# Side-chain substitutions in a nanobody against a DUF7718 domain-containing protein

The starting design was a nanobody (VHH) of 115 residues, and its target was a DUF7718 domain-containing protein from Chloroflexota. All structures and binding outcomes here came from a structure prediction model, and none was measured experimentally.

Target sequence: MTEREFLIYLDPETRLCRYRHYHVSDGKEITEFRIQLEVLVKGEWYAVVRYDTAHGTPHRDILHPNGEQTKDWFEGYSVADVLTIGQSDIMENWPSYRDRFIKEMKK

Starting nanobody: QVQLQESGGGLVQPGGSLRLSCAASGSISIIRFMGWYRQPPGKQREWVATISSNGNTYYADSVKGRFAISRDNAKNTVYLQMNDLKPEDTAVYYCNAIRGRRRSWGQGTQVTVSS

Structure prediction before any mutation:
Amino acid sequence: MTEREFLIYLDPETRLCRYRHYHVSDGKEITEFRIQLEVLVKGEWYAVVRYDTAHGTPHRDILHPNGEQTKDWFEGYSVADVLTIGQSDIMENWPSYRDRFIKEMKK
Amino acid sequence: QVQLQESGGGLVQPGGSLRLSCAASGSISIIRFMGWYRQPPGKQREWVATISSNGNTYYADSVKGRFAISRDNAKNTVYLQMNDLKPEDTAVYYCNAIRGRRRSWGQGTQVTVSS
Repeated sequence: MTEREFLIYLDPETRLCRYRHYHVSDGKEITEFRIQLEVLVKGEWYAVVRYDTAHGTPHRDILHPNGEQTKDWFEGYSVADVLTIGQSDIMENWPSYRDRFIKEMKK
Repeated sequence: QVQLQESGGGLVQPGGSLRLSCAASGSISIIRFMGWYRQPPGKQREWVATISSNGNTYYADSVKGRFAISRDNAKNTVYLQMNDLKPEDTAVYYCNAIRGRRRSWGQGTQVTVSS
């Protein structure tokens, strides 16, 4: 069993947005993961979107400043496929996720 | 309950194209994720592509650049445009929809790529 954890800034010049990654492998396949987009606002880091395998089924959490969240359950998808979807989603769409979160904070 | 009906499969020559459709019925709300899996002869089902209700698309490496997934939210219909088809794309293609803790599959549509 192997664990891997790392952090990547998505905006390297300003360092206000980062991708946090954690996964567990049994040597053949990924068995669990937690990945999320984090955004720095007024000195505090907030998780904005998360994909993880907690609760036994891979899912996406959309996180809001008011503490509410929406869950999308990927029933029947493999752990590895959802990790791929989640990484692509965060890497391609982080500016939209950031802008939505910041806009919701100003309300 | 969501009911899924696939169409558009058939026989095509290598390098050809097909467009698959999958209509969902029985849904009261927009389906946030729809997608395609396929089962090649003698193999396990494998993921092909997924699209969100926001229009974000995700593809397996084996089909990137050749297949395009799209959707019409008003019709709860997902499409898979398959271009530059290869014999390795021969499979039964299954549509799926994710809603809450439920997953729905269609009955599948056969795609055969043969010279």

Residues are numbered sequentially along each chain, rather than by an antibody numbering scheme.

The nanobody sat across a target strand, the loop after it and the following helix. Its CDR1 residues Arg32 and Phe33 met the target around Arg60, Asp72 and Phe74, while CDR3 lay along target residues Trp73 to Tyr77. Nanobody residues Tyr37, Trp47, Thr50, Asn96 and Ile98 surrounded the target's Tyr77, and Tyr58 of CDR2 rested on the helix.

## Trial 1: Phe33Arg

Phe33, in CDR1, packed against the target's Arg60, Asp72 and Phe74. With arginine there, the design was a far poorer predicted binder, and the model could not place it reliably on the target. The substitution probably cost aromatic packing while bringing a positive charge near Arg60.

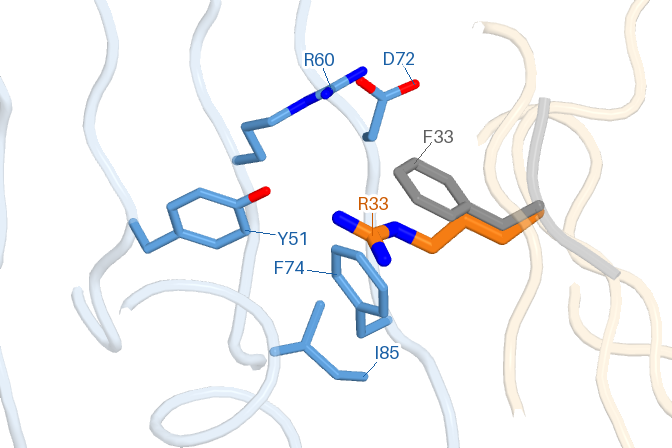
Phe33Arg overlaid on the earlier pose, with the old side chain in gray, the new one in orange and target residues, including Arg60, Asp72 and Phe74, in blue. Here and below, any dashes link polar atoms that lie close in one sampled model; only those that persist from model to model count as bonds in the text.

## Trial 2: Thr50Tyr

The small CDR2 residue Thr50 made a hydrogen bond to the target's Tyr77. Tyrosine was predicted to weaken binding greatly, and no dependable arrangement of the complex emerged. Although tyrosine also carries a hydroxyl, it holds it beyond a large ring, for which there may have been no room.

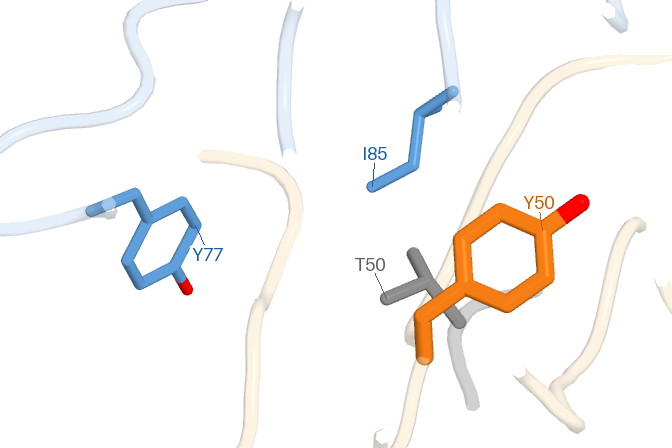
Thr50Tyr with target residues Tyr77 and Ile85.

## Trial 3: Arg102Lys

Arg102 belonged to CDR3 but had no consistent contact with the target. Exchanging it for lysine left predicted binding about the same. Lysine kept the positive charge and also stayed clear of the target, so the starting design was retained.

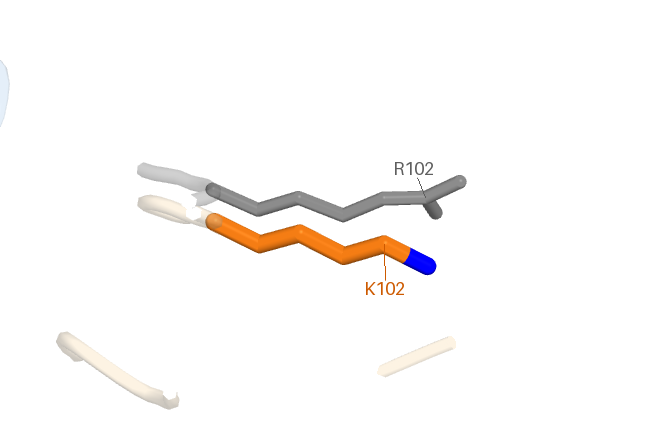
Arg102Lys, with no target residue close enough to be drawn.

## Trial 4: Arg32Ile

Arg32, in CDR1, packed on the target's Asp72 and formed a salt bridge with it, while lying near the like-charged Arg60. The isoleucine variant was a much poorer predicted binder, with an uncertain position on the target. A branched hydrocarbon can offer a carboxylate neither a charge nor a hydrogen bond, so Asp72 may have been left without a polar partner.

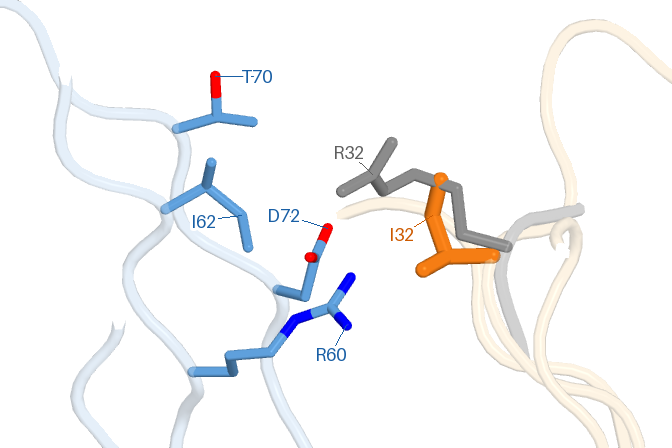
Arg32Ile with target residues Arg60, Ile62, Thr70 and Asp72.

## Trial 5: Gly100Trp

Gly100 of CDR3 only grazed the target's Trp73. Predicted binding weakened sharply with tryptophan, and the model found no convincing way to dock the variant. Glycine lets a backbone bend unusually and approach a partner closely, and the bulky replacement may have prevented either.

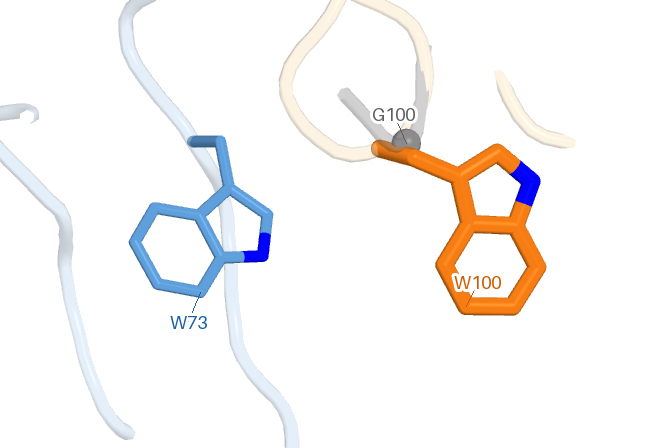
Gly100Trp overlaid on the earlier pose, beside the target's Trp73.

## Trial 6: Tyr58His

The CDR2 residue Tyr58 lay on Ile85, Ser88 and Asp89 of the target helix and was hydrogen-bonded to Asp89. Histidine made the design a far poorer predicted binder, without a well-defined binding position. Its smaller, more polar ring was probably a worse cover for the surface around Ile85.

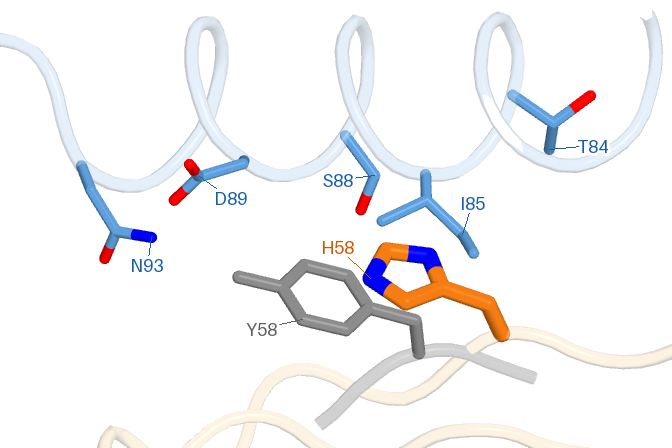
Tyr58His with target helix residues including Ile85, Ser88 and Asp89.

## Trial 7: Arg101Gln

Arg101 of CDR3 made a hydrogen bond to the target's Thr57, packed on Trp73 and formed a salt bridge with Glu75. Glutamine was predicted to weaken binding severely, leaving the nanobody's placement unresolved. Being shorter and neutral, it could not supply the salt bridge, on which the starting design may have depended.

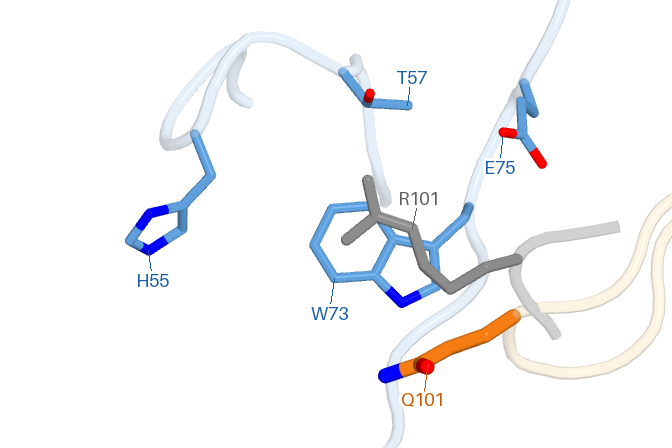
Arg101Gln with target residues His55, Thr57, Trp73 and Glu75.

## Trial 8: Arg101Gly

Here the same arginine, with its contacts to target residues Thr57, Trp73 and Glu75, was replaced by glycine. The variant was a far poorer predicted binder and could not be positioned with any certainty. Removing the side chain took away both charge and packing, and may also have loosened the loop.

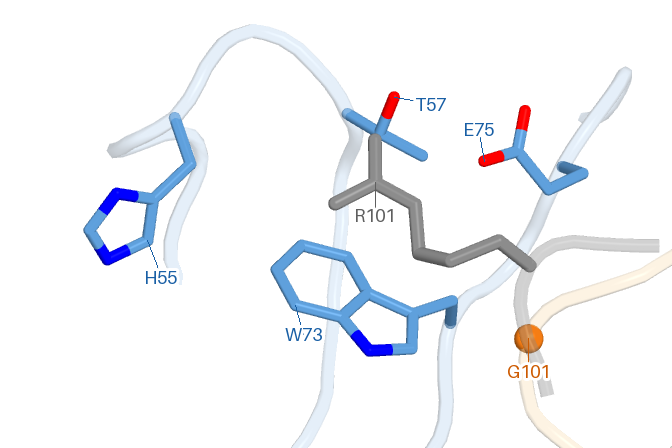
Arg101Gly overlaid on the earlier pose, with target residues His55, Thr57, Trp73 and Glu75.

## Trial 9: Asn56Ser

Asn56, in CDR2, made only glancing contact with Asp89 and Asn93 of the target helix. Serine was predicted to strengthen binding, and this variant became the best design so far. Ser56 formed a hydrogen bond to Asn93, and the shorter side chain may simply have fitted better against the helix.

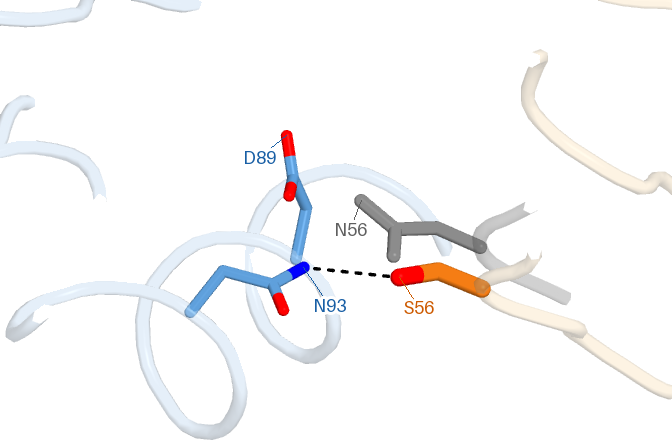
Asn56Ser with target residues Asp89 and Asn93.

## Trial 10: Phe33Leu

In the design now carrying Ser56, Phe33 still packed on the target's Arg60, Asp72 and Phe74. Leucine gave a much poorer predicted binder, for which the model settled on no clear complex. Since leucine is also hydrophobic, the site seemed to need the size or flat face of an aromatic ring.

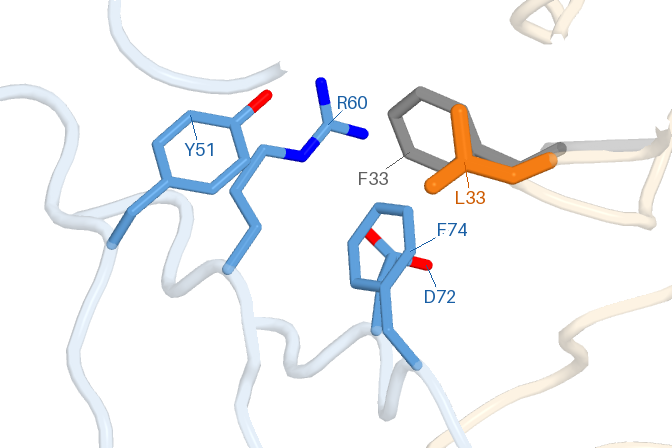
Phe33Leu overlaid on the earlier pose, with target residues Tyr51, Arg60, Asp72 and Phe74.

## Trial 11: Tyr58Phe

In the best design so far, Tyr58 packed on the target's Ile85, Ser88 and Asp89 but no longer showed its hydrogen bond to Asp89. The phenylalanine variant was a better predicted binder and was carried forward. Phe58 packed on the same residues, so the contacts alone did not explain the gain. One possibility is that it avoided the cost of partly burying an unpaired hydroxyl.

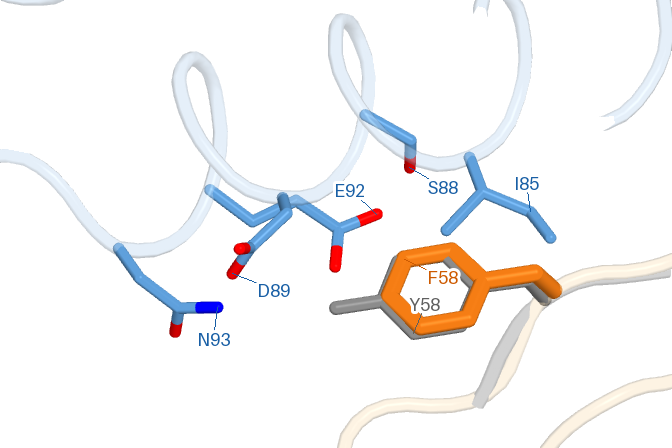
Tyr58Phe with target helix residues including Ile85, Ser88 and Asp89.

## Trial 12: Asn96Leu

Asn96, at the base of CDR3, packed on the target's Tyr77 and by this stage also made a hydrogen bond to it. Leucine was predicted to weaken binding. It kept the packing but lost the hydrogen bond, and the nanobody's Ile98 lost a contact with the target's Trp73. The two side chains are similar in size, which suggested that the polar amide mattered.

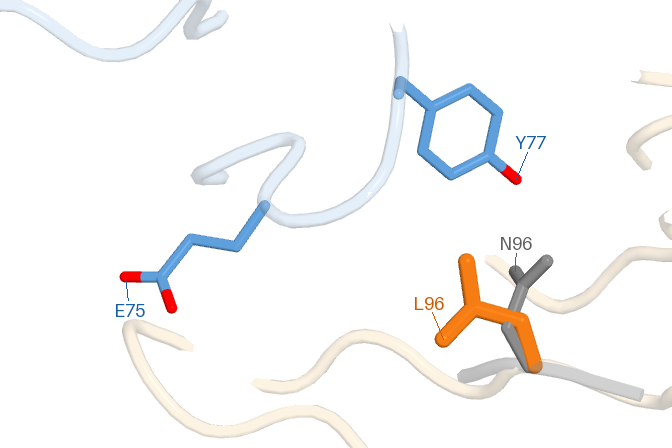
Asn96Leu with target residues Glu75 and Tyr77.

## Trial 13: Phe58Lys

The recently introduced Phe58 covered Ile85, Ser88 and Asp89 on the target helix. With lysine, the design was a far poorer predicted binder and had no reliable docked position. Lysine could in principle have paired with Asp89, but a flexible, charged chain was probably a poor substitute for a broad nonpolar ring.

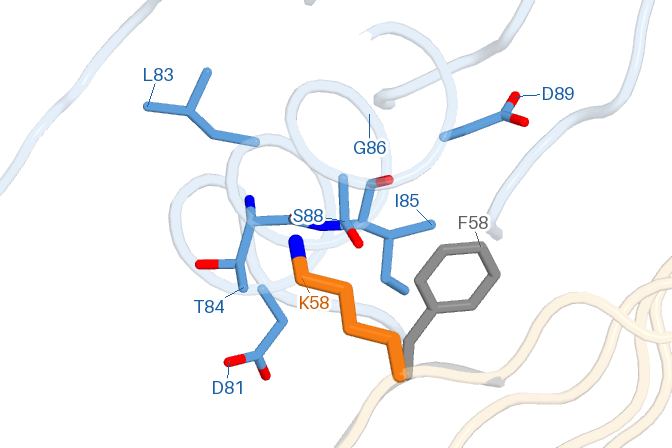
Phe58Lys overlaid on the earlier pose, with target residues including Thr84, Ile85, Ser88 and Asp89.

## Trial 14: Arg103Thr

Arg103, near the end of CDR3, packed against the target's Glu75 without forming a salt bridge. Threonine was predicted to strengthen binding greatly, and it joined Ser56 and Phe58 in the best design so far.

Thr103 kept the packing, made hydrogen bonds to the target backbone at Trp73 and Glu75, and bonded to Glu75 through its own backbone as well. Other nanobody residues gained hydrogen bonds to the target backbone: Arg45 at Gly76, Trp105 at Glu75, and Gly100, through its own backbone, at Trp73. In exchange, the nanobody's Trp47 lost its packing on Tyr77, Ile98 its packing on Trp73, and Arg101 its salt bridge with Glu75. The short hydroxyl-bearing side chain probably let CDR3 settle against the target's main chain, with the new bonds outweighing those losses.

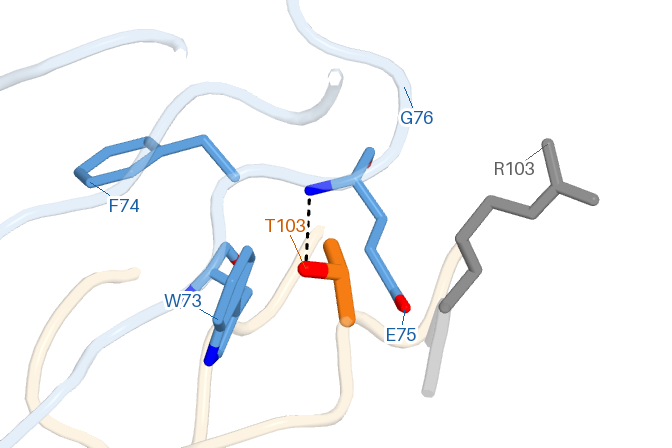
Arg103Thr with target residues Trp73, Phe74, Glu75 and Gly76.

## Trial 15: Ser56Ala

The hydroxyl of the nanobody's Ser56 was hydrogen-bonded to the target's Asn93. Alanine made little difference to predicted binding, and serine was kept. Ala56 only brushed Asn93, so the bond appeared dispensable in this design. Small size may have been what serine had offered over asparagine.

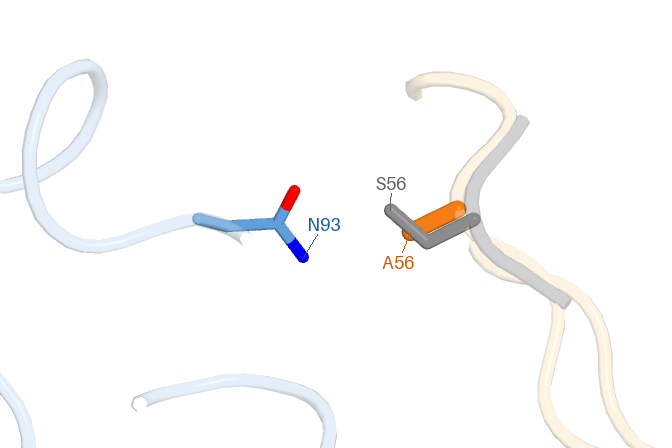
Ser56Ala beside the target's Asn93.

## Trial 16: Arg32Ser

Arg32 of CDR1 still formed its salt bridge with the target's Asp72, close to Arg60. The serine variant was about as good a predicted binder, and arginine stayed. Ser32 packed on Asp72 and made a hydrogen bond to it, although the neighboring Phe33 lost its contact with that residue. Unlike isoleucine, serine remained a polar partner for Asp72, but the interface may also have grown more tolerant since Trial 4.

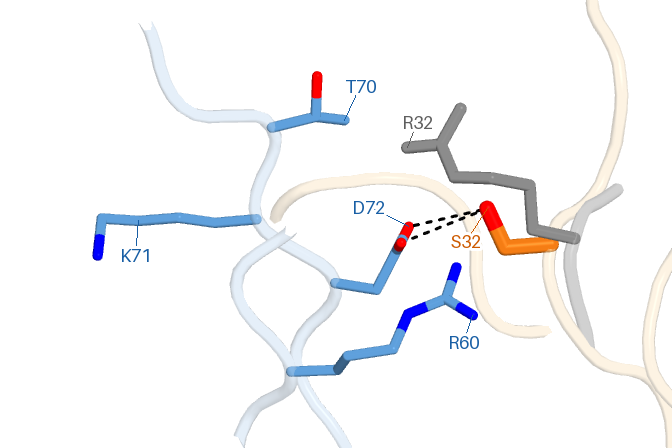
Arg32Ser with target residues Arg60, Thr70, Lys71 and Asp72.

## Trial 17: Arg102Thr

In the rearranged CDR3, Arg102 made only a marginal contact with the target's Glu75. Predicted binding was essentially unchanged with threonine, which was not carried forward. Thr102 had no lasting contact with the target, suggesting that neither length nor charge mattered much here.

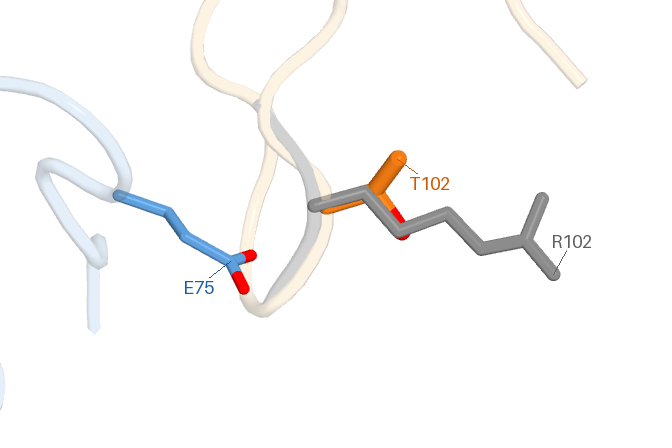
Arg102Thr with the target's Glu75.

## Trial 18: Arg101Val

By now, Arg101 of CDR3 only packed on the target's Trp73. Valine was predicted neither to strengthen nor to weaken binding appreciably, so arginine remained. Val101 kept that packing, and the nanobody's Arg32 gained a hydrogen bond to the target backbone at Lys71. The contrast with Trials 7 and 8 probably arose because the salt bridge had already given way to backbone bonds, though valine was never tried in the starting design.

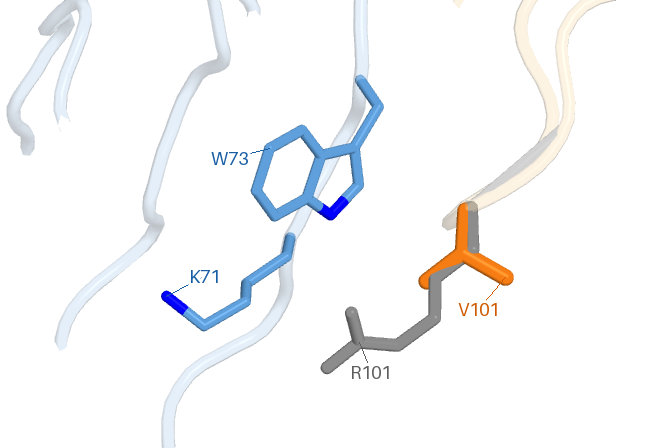
Arg101Val with target residues Lys71 and Trp73.

## The final design

The best design overall carried Asn56Ser + Tyr58Phe + Arg103Thr. It was a far better predicted binder than the starting nanobody, and its modelled interface was well defined.

Final nanobody: QVQLQESGGGLVQPGGSLRLSCAASGSISIIRFMGWYRQPPGKQREWVATISSNGSTFYADSVKGRFAISRDNAKNTVYLQMNDLKPEDTAVYYCNAIRGRRTSWGQGTQVTVSS

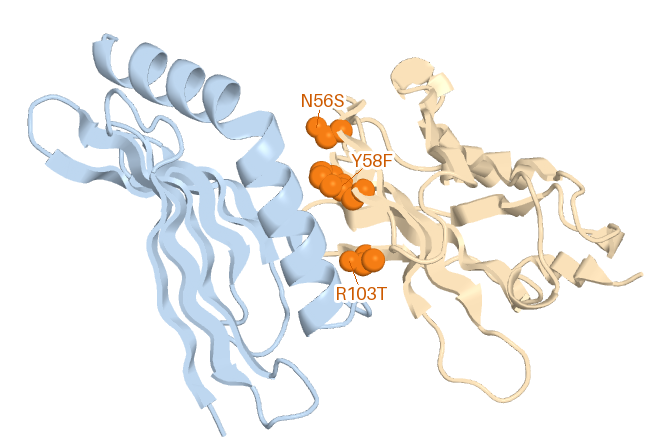
The final complex, with the target in pale blue, the nanobody in pale orange and the side chains that differ from the start as orange spheres.

## What this target wants from a binder

The predictions favored a nanobody that hydrogen-bonded to the target backbone from Trp73 to Gly76. Threonine at nanobody position 103 brought the largest gain, and it shared this network with Gly100 and the framework residues Arg45 and Trp105, neither of which was varied.

They also favored phenylalanine at two nanobody positions: 33, against the target's Arg60 and Phe74, and 58, against the helix around Ile85. The target's Tyr77 was best served by the compact hydrogen-bonding side chains of Thr50 and Asn96. Nanobody position 32 did well with a polar partner for Asp72, and position 56 with a small residue. Position 102 accepted both replacements tried, while position 101 accepted valine once Thr103 was present.

The substitutions to avoid, according to these predictions, were large rings at nanobody positions 50 and 100, leucine or arginine at 33, histidine or lysine at 58, isoleucine at 32 and leucine at 96. Removing Arg101 was also disfavored while it still paired with the target's Glu75.